Step-by-step edits to a minibinder against a Solibacillus nuclease-related domain-containing protein

The target is a nuclease-related domain-containing protein from Solibacillus, and the sequence shown may be only one domain of it.

Target sequence: MYRTEKLVYLEALISRLKVDDEEFSSYQQAYYRSQAGLAGELKMQRTLADYHFPGPYKIFYNFECINEKGFSHQIDALIITTRFLLVVEVKQISGTLFYKPAFHEFARQTEEGVIENFKNPFDQAYRHQLYISYLLSKWGISLPVLYIVINANIRTKLDSSLNGYPIIHLSGLPNFLEKLYETNGESTVNLMDLERKLVSISRRLPYSKNVERDRLRNGVLCQNCDFHHVMYYHHGLWICPHCGVKSKEAIFLALHQYRLLIGDRITNRELRKFVGIDCKAVTSKLLKRLKFEQFGKGRGVYHLIPEDILERKNE

Starting binder, 67 residues: MSEEFREVMERIERKLEELEEKGDYDVDDVLELAEEMLRDAKRIKFSSPEERRVQYFYLRRVLKLLR

Predicted structure:
């Protein structure tokens, strides 16, 4: 049940973005692509969990860091052994994949003949390989750094234009690992030391977009209706007028979405507008029950929506 | 709602019901259906915000099968 920060953000965004927004369609595509990416990553994790490594190893999934120039690296997997370090880039792309090397163009053709270009995964993985190689050199570690692109959709055809490039189907990853063990000799690397150094530079990379508040709809949205309908508040319960579901907890998900899309600070006035309650006394009671940390004074009073708000929905 | 929109959504609903009845569906089958829906949105022009909401509602239902 792993969910990336990107997927969680995009789900919140498309639930609240007005459907006539000019970017609605592109965010739907981003949401789909994020889901497909996660599905591919989970297939890779299951494949690696079934693989018997012949020696000591460590795997970092979704490794994130920021280089000295402030640019991020998001690496789907780092596989570390005493013989090599492997950077893995995972794709979940359907159709026929092909490559035009003169232009560094990576593309997919559908069964209908439509061609869609993608960021070149070889260039992406190579950028990561170069940075990891630099880090190992800086740390005085002698270990080959390699990369591979993996396509997790088994129905995908890899065109012959990809011959000789470092891309395979996911099912070939165990055999590829066996070849890496055969072709790379033991090093003197201390895996625990290398692991600690990689952990020391790892960073959680938050995901957000600059989406203006007025493009987002207000309301406590009914999860049972996939956020299609706005709930109303009645006697301590949120009620969906479409499906009839009643919930004390629906406001927690709404405030989680507020935190993701708008900000972690909320005033009583902002809460009234967001949840559609006109009465300050009602929202004051809600804020008291939520027990958020309160800051400021007078007209500057605000409440801090906690990062773990969904873990607090026991009331 | 346009006749073309209704035809597209009836096809999607049929395929979604088939996946739901199977219960033992492949992740790639779900992803293919979702991608088909996104291609349909590009190929045909949904004429109203309500048509876009209905299509979005079904896209969410399809992707929930990945949970």
């Amino acid at each position: 049940m792993y969910r990336t920060e990107k997927l969680v953000y995009l789900e919140a965004l498309i639930s609240r973005l007005k459907v006539d927004d000019e970017e609605f369609s592109s965010y739907q595509q981003a949401y789909y692509r994020s889901q497909a990416g996660l599905a591919g990553e989970l297939k890779m994790q299951r494949t690696l969990a079934d693989y018997h490594f012949p020696g000591p190893y460590k795997i970092f999934y979704n490794f994130e860091c920021i280089n000295e120039k402030g640019f991020s690296h998001q690496i789907d997997a780092l596989i570390i052994t005493t013989r090599f370090l492997l950077v893995v880039e995972v794709k979940q792309i359907s159709g026929t994949l092909f490559y035009k090397p003169a232009f560094h163009e990576f593309a997919r053709q559908t069964e209908e003949g439509v061609i869609e270009n993608f960021k070149n995964p070889f260039d992406q993985a190579y950028r990561h390989q170069l940075y990891i190689s630099y880090l190992l050199s800086k740390w005085g570690i002698s270990l080959p750094v390699l990369y591979i692109v993996i396509n997790a959709n088994i129905r995908t055809k890899l065109d012959s234009s990809l011959n000789g490039y470092p891309i395979i189907h996911l099912s070939g990853l165990p055999n590829f690992l066996e070849k890496l063990y055969e072709t790379n000799g033991e090093s003197t690397v201390n895996l625990m030391d290398l692991e600690r150094k990689l952990v020391s530079i790892s960073r959680r990379l938050p995901y957000s977009k600059n989406v203006e508040r007025d493009r987002l709809r207000n309301g406590v949205l009914c999860q049972n209706c996939d956020f299609h309908h706005v709930m109303y508040y009645h006697h301590g319960l949120w009620i969906c007028p479409h499906c009839g579901v009643k919930s004390k907890e629906a406001i927690f998900l709404a405030l989680h979405q507020y935190r993701l899309l708008i900000g972690d600070r909320i005033t009583n006035r902002e809460l009234r507008k967001f949840v559609g309650i006109d009465c300050k006394a009602v929202t004051s009671k809600l804020l008291k029950r939520l027990k958020f940390e309160q800051f400021g004074k007078g007209r500057g009073v605000y409440h801090l929506i906690p990062e773990d708000i969904l873990e607090r929905k026991n009331e | 709602m346009s006749e073309e929109f209704r035809e597209v959504m009836e096809r999607i609903e049929r395929k979604l019901e088939e996946l739901e009845e199977k219960g033992d569906y492949d992740v790639d089958d779900v992803l293919e259906l979702a991608e088909e829906m996104l291609r349909d949105a590009k190929r045909i022009k949904f004429s109203s915000p309500e048509e876009r909401r209905v299509q979005y509602f079904y896209l969410r239902r399809v992707l929930k099968l990945l949970r």

Every structure and every effect on binding described here is computed from models, and none has been tested in an experiment.

Step 1 is Y56H, on the binder's third helix. The reference, meaning the best design so far, is at this point the starting binder. Its Y56 lies against the target's I14 and F24 and hydrogen-bonds to the backbone of I14. With histidine in its place, predicted binding is stronger, so Y56H is carried forward. H56 keeps the contacts with I14 and F24, gives up the hydrogen bond to the I14 backbone and forms one with the target's Q28. Nearby, the binder's R60 loses its salt bridge with the target's E11. A likely reason for the gain is that histidine is both aromatic and polar, so it can stay against the nonpolar pair while also pairing with Q28.

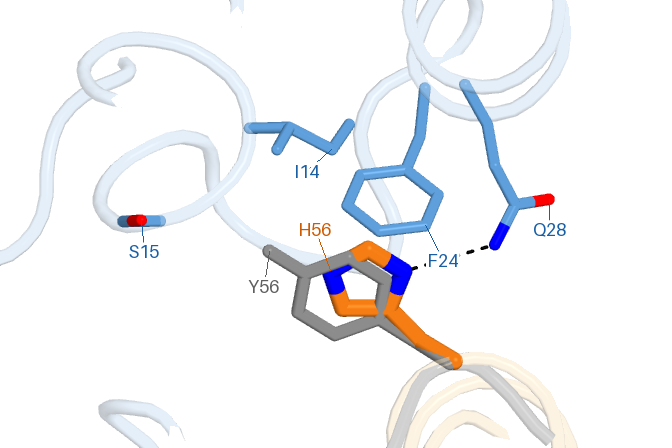
Y56H with the target's I14, S15, F24 and Q28; the old side chain is gray, the new one orange and the target's residues blue. Throughout, dashed lines are the polar contacts of just the one model drawn; the text counts only contacts that most of the models share.

Step 2 joins two edits, D28W + R52F. In the reference, D28 on the binder's second helix makes a salt bridge with the target's K43, a hydrogen bond to Q92 and a contact with N153. R52, on the third helix, rests against the target's V19. The double edit is predicted to bind far more weakly, and the reference stays as it was. W28 spreads over the target's A39, K43, Q92, A152 and N153, while F52 keeps the V19 contact. The tryptophan touches more residues but has no charge to offer K43, which may be part of the loss. Because the edits came together, the step cannot say how much each one costs.

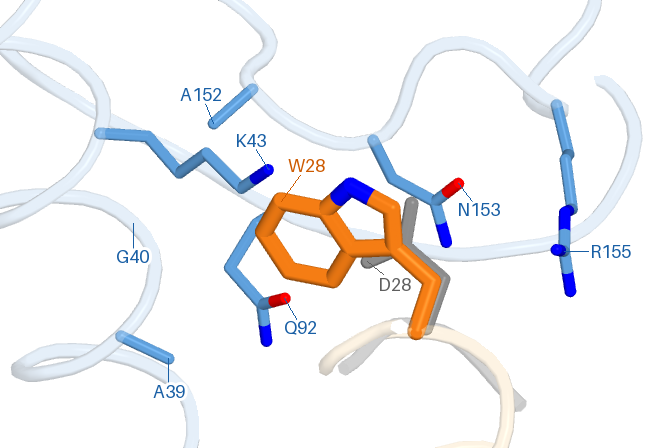
D28W with the target's A39, G40, K43, Q92, A152, N153 and R155.

Step 3 is K42E, which reverses a charge on the second helix. In the reference, K42 only grazes the target's Q29. The model sees no real change in binding, and the edit is not kept. E42 does gain a hydrogen bond to Q29. Glutamine is neutral and can pair with either charge, which may be why the reversal matters so little here.

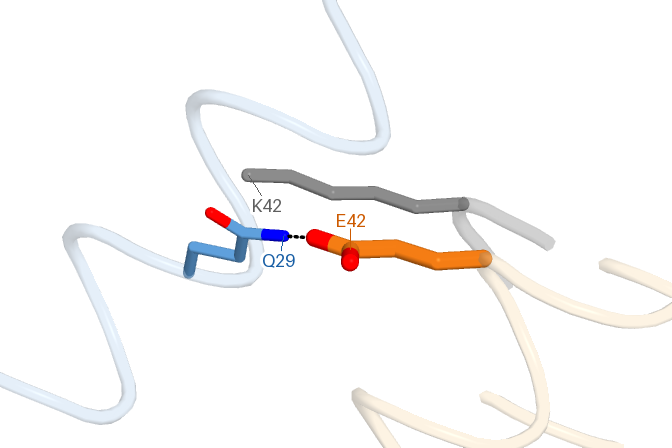
K42E with the target's Q29.

Step 4 is D29K + R39I, again on the second helix. D29 forms a salt bridge with the target's R155, and R39 has only a marginal contact with T110. Predicted binding is about level with the reference, which does not change. K29 still lies against R155, though the salt bridge is gone, and I39 has no lasting contact with the target. Elsewhere, the binder's E32 gains a hydrogen bond to the target's N153. That new bond may offset the lost salt bridge, but with two edits at once this remains a guess.

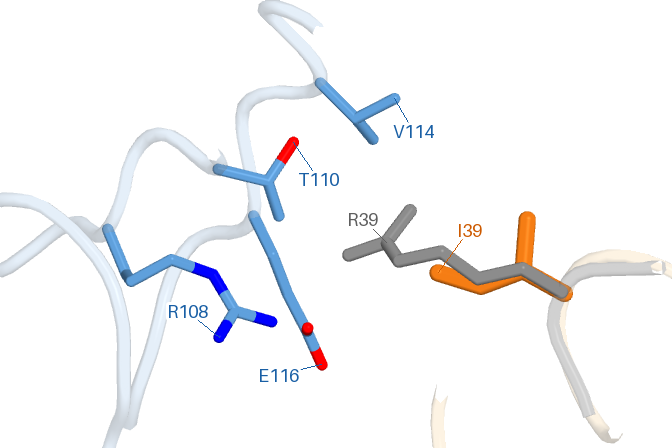
R39I with the target's R108, T110, V114 and E116.

Step 5 returns to position 52 with a single edit, R52L. The arginine sits against the target's V19, in a loop. This time predicted binding is weaker, and the arginine stays. L52 still reaches V19, and the neighboring R53 on the binder picks up a contact with the target's H228. Nothing in these contacts accounts for the loss.

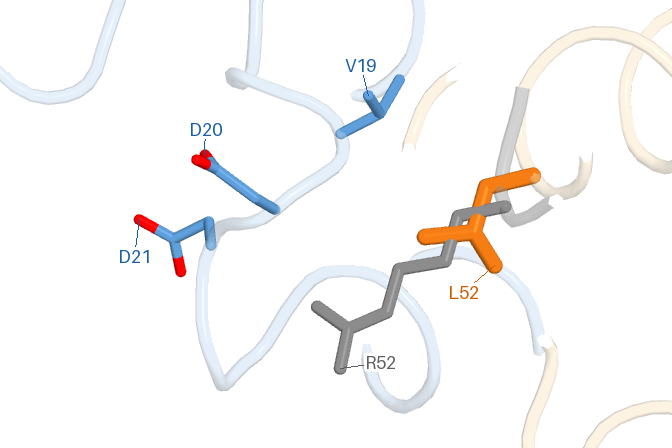
R52L with the target's V19, D20 and D21.

Step 6 is E32D + R39K, two edits on the second helix that each preserve charge. E32 comes only loosely near the target's R155 in the reference, and R39 has the same slight contact with T110 as before. The prediction is essentially unchanged, so neither edit is adopted. D32 now forms a salt bridge with R155. K39 forms one with the target's E112, but it also sits close to R108, which carries the same charge. That crowding of like charges may cancel some of the benefit.

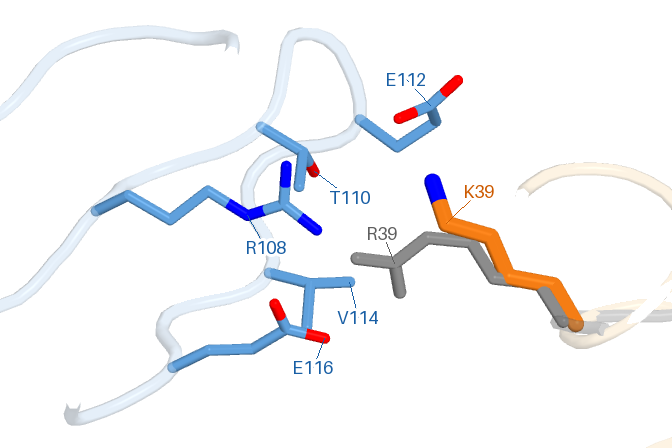
R39K with the target's R108, T110, E112, V114 and E116.

Step 7 is R67M, at the binder's last residue, in a loop beyond the third helix. R67 has no lasting contact with the target in the reference. Swapping it makes no clear difference to predicted binding, and the arginine is retained. M67 brushes the target's M1, and the binder's R53 gains a contact with H228. An end residue with so little to hold on to probably has little to lose.

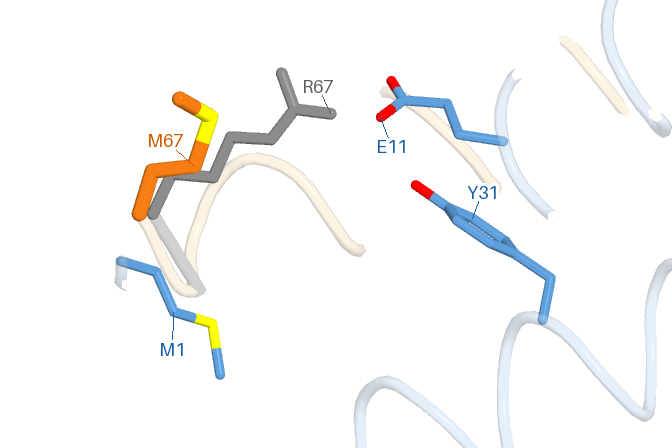
R67M with the target's M1, E11 and Y31.

Step 8 is D26W + D28W. D26 lies in the loop before the second helix and comes only loosely near the target's R155. D28 still has its salt bridge with K43, its hydrogen bond to Q92 and its contact with N153. The pair of tryptophans is predicted to be far worse, and both aspartates stay. The model does not place this variant reliably on the target, so no new contacts can be read from it. Removing two negative charges near the target's K43 and R155 is a plausible cause, but the step does not separate the two positions.

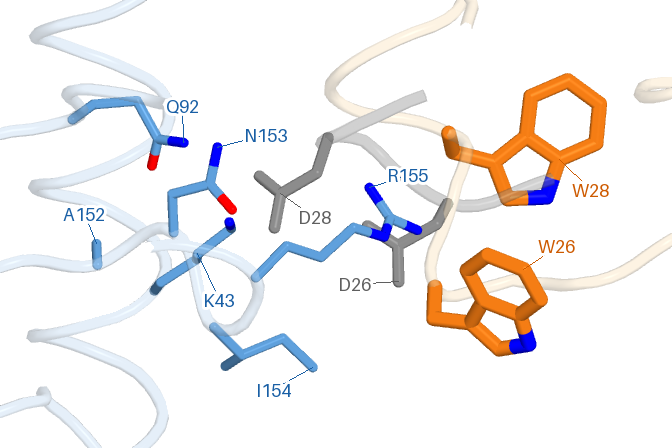
D28W and D26W, with the variant laid onto the earlier design's pose, and the target's K43, Q92, A152, N153, I154 and R155.

Step 9 is F57Y, on the third helix, where F57 lies against the target's H228. The added hydroxyl leaves predicted binding about where it was, and phenylalanine remains in the reference. Y57 contacts the target's D226 instead of H228. Elsewhere on the binder, L31 loses its contact with the target's Y32, and R60 loses a hydrogen bond to S15. The two side chains are close in size and both aromatic, which fits a near-neutral result.

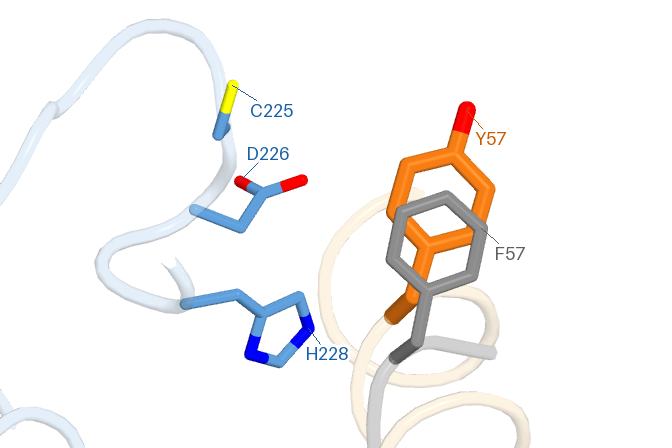
F57Y with the target's C225, D226 and H228.

Step 10 is A34G, in the middle of the second helix. The small side chain of A34 rests on the target's Y32. Taking it away gives stronger predicted binding, and A34G joins Y56H in the reference. G34 itself hardly meets Y32 any more. The gains are on other parts of the binder, where L63 now contacts Y32 and R67 contacts M1. One possible reading is that a smaller residue leaves room for those contacts. Glycine usually makes a helix less stable, so this edit carries a risk of its own.

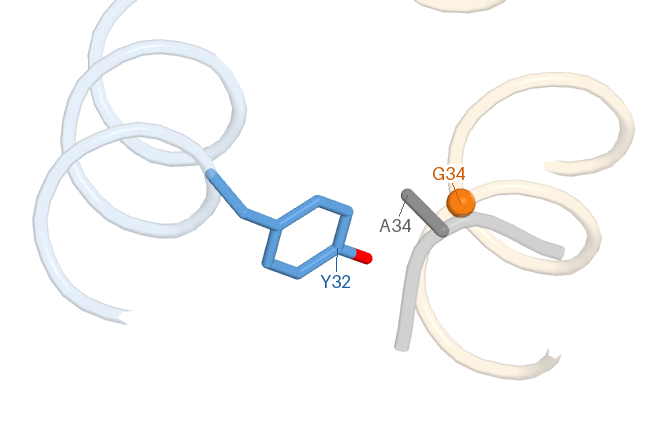
A34G with the target's Y32.

Step 11 is L31E, also on the second helix. The side chain of L31 lies among the target's Y32, A36 and Q92, and its backbone hydrogen-bonds to Y32. Glutamate here is predicted to weaken binding severely, and leucine stays. E31 keeps the backbone hydrogen bond and adds one to Q92, but its contacts with the side of Y32 and with A36 disappear. There are shifts elsewhere too. The binder's E35 trades a hydrogen bond with S94 for a salt bridge with the target's R33, L59 gains Y32 and L66 gains Q35, while L38 loses Q28 and R52 loses F24. A charged group probably suits the surroundings of Y32 and A36 poorly, and one extra hydrogen bond does not make up for it.

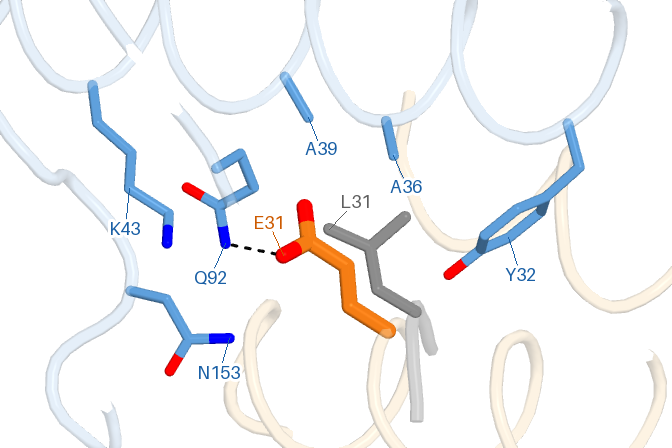
L31E with the target's Y32, A36, A39, K43, Q92 and N153.

Step 12 is L59F + R60M, neighbors on the third helix. L59 touches the target's Q28. R60 makes a salt bridge with E11 and a hydrogen bond to S15, and lies against F227. Together the edits are predicted to strengthen binding, and both are carried forward. F59 covers Q28 and also Y32, while M60 leaves the polar partners and settles against I14 and Y31. The binder's L66 gains a contact with the target's Q35 as L63 loses its own. More nonpolar surface against the target's tyrosines and I14 may outweigh the lost salt bridge, though the credit cannot be divided between the two edits.

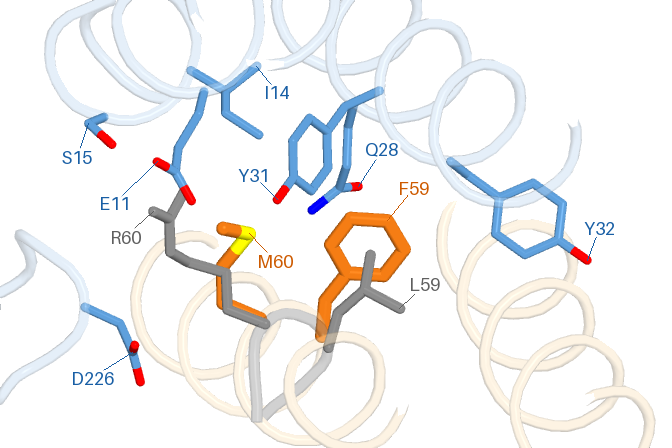
R60M and L59F with the target's E11, I14, S15, Q28, Y31, Y32 and D226.

Step 13 tries position 31 again with L31N. The leucine holds the same place as before, against Y32, A36 and Q92, with its backbone hydrogen bond to Y32. Asparagine gives weaker predicted binding, a smaller drop than the one seen with glutamate, and leucine is kept. N31 retains the backbone hydrogen bond and forms a further one with Y32, but its contacts with A36 and Q92 are gone. Elsewhere, E35 again exchanges S94 for the target's R33, K42 hydrogen-bonds to Q29, F59 gains Y31 and M60 loses I14. As with glutamate, a polar side chain seems a poor replacement for a nonpolar one here, even without a charge.

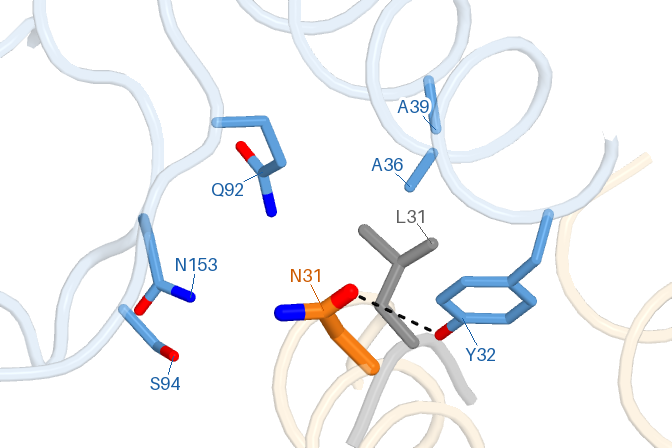
L31N with the target's Y32, A36, A39, Q92, S94 and N153.

Step 14 is R52L + Q55H, both on the third helix. R52 contacts V19, and Q55 hydrogen-bonds to the target's Q28. Predicted binding holds steady, and the reference is left alone. L52 lies against V19 and D20, while H55 has only a faint contact with Q28. R52L alone looked harmful in an earlier reference, yet here it comes at no visible cost. The contacts do not show whether Q55H or the changed background is responsible.

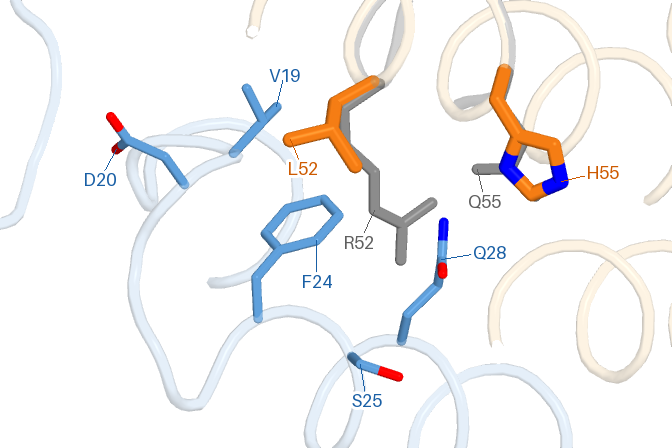
R52L and Q55H with the target's V19, D20, F24, S25 and Q28.

Step 15 is L63M, on the third helix, where L63 sits against the target's Y31 and Y32. The model scarcely distinguishes the two versions, and leucine stays. M63 keeps both tyrosines and adds Q35, and the binder's F59 gains Y31. Leucine and methionine are both nonpolar and of similar size, so a small effect is unsurprising.

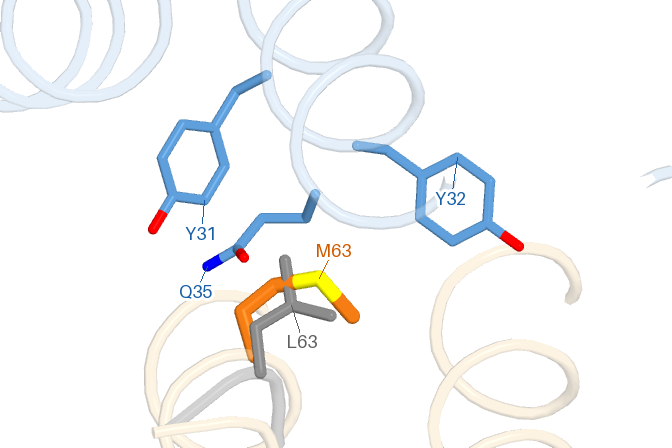
L63M with the target's Y31, Y32 and Q35.

Step 16 repeats L63M and adds K64R. L63 is placed as before, and K64 forms a salt bridge with the target's D226 and lies against it. Again there is no meaningful shift in predicted binding, and neither edit is adopted. M63 contacts Y31, Y32 and Q35, and R64 keeps the salt bridge with D226. F59 gains Y31 and M60 gains D226. Arginine and lysine carry the same charge, which probably explains why they serve equally well opposite an aspartate.

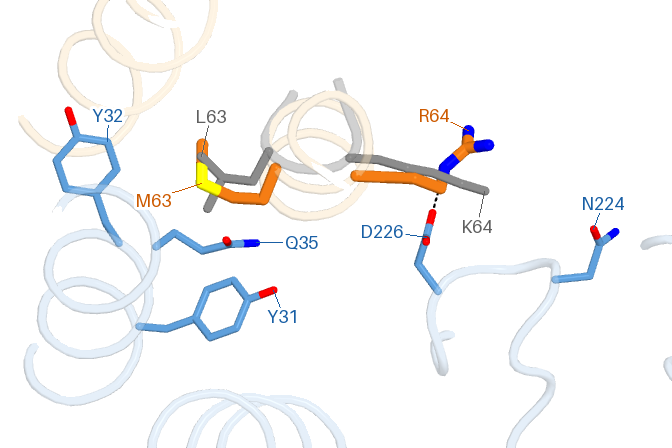
L63M and K64R with the target's Y31, Y32, Q35, N224 and D226.

The best design is therefore the starting binder with Y56H + A34G + L59F + R60M, and its predicted binding is far stronger than the start's.

Final design: MSEEFREVMERIERKLEELEEKGDYDVDDVLELGEEMLRDAKRIKFSSPEERRVQHFYFMRVLKLLR

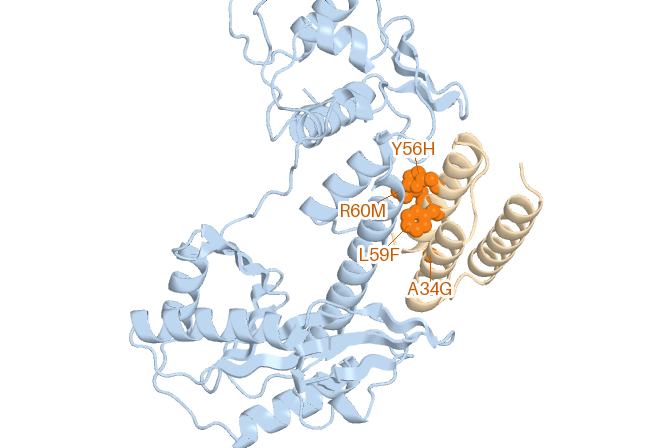
The whole final complex, with the target in pale blue, the binder in pale orange and the side chains that differ from the start as orange spheres.

What the predictions favor is a nonpolar center with charges matched around it. The clearest requirement is at position 31, where leucine lies against the target's Y32, A36 and Q92. Asparagine is worse there and glutamate much worse, so polar side chains are best avoided. On the third helix, nonpolar residues at 59, 60 and 63 suit the target's I14, Y31 and Y32. F59 and M60 were only tried together, and at 63 leucine and methionine do equally well. Position 56 favors histidine over tyrosine, next to I14, F24 and Q28. Position 34 favors glycine over alanine, though the reason is uncertain.

Around this center, the target's K43 calls for a negative side chain, which D28 supplies. Tryptophan at 28 fares very badly both times, but always with a second edit, so the warning is strong without being isolated. Opposite D226, a positive residue at 64 fits, whether lysine or arginine. The salt bridge from D29 to R155 looks less essential, since losing it alongside R39I changes little. Position 52 is unsettled, because leucine is worse alone but neutral beside Q55H. Positions 39, 42 and 67 tolerate the changes tried and appear to matter little. E35 and L38 also touch the target in the final model, but no edit tests them, so keeping them is the cautious choice.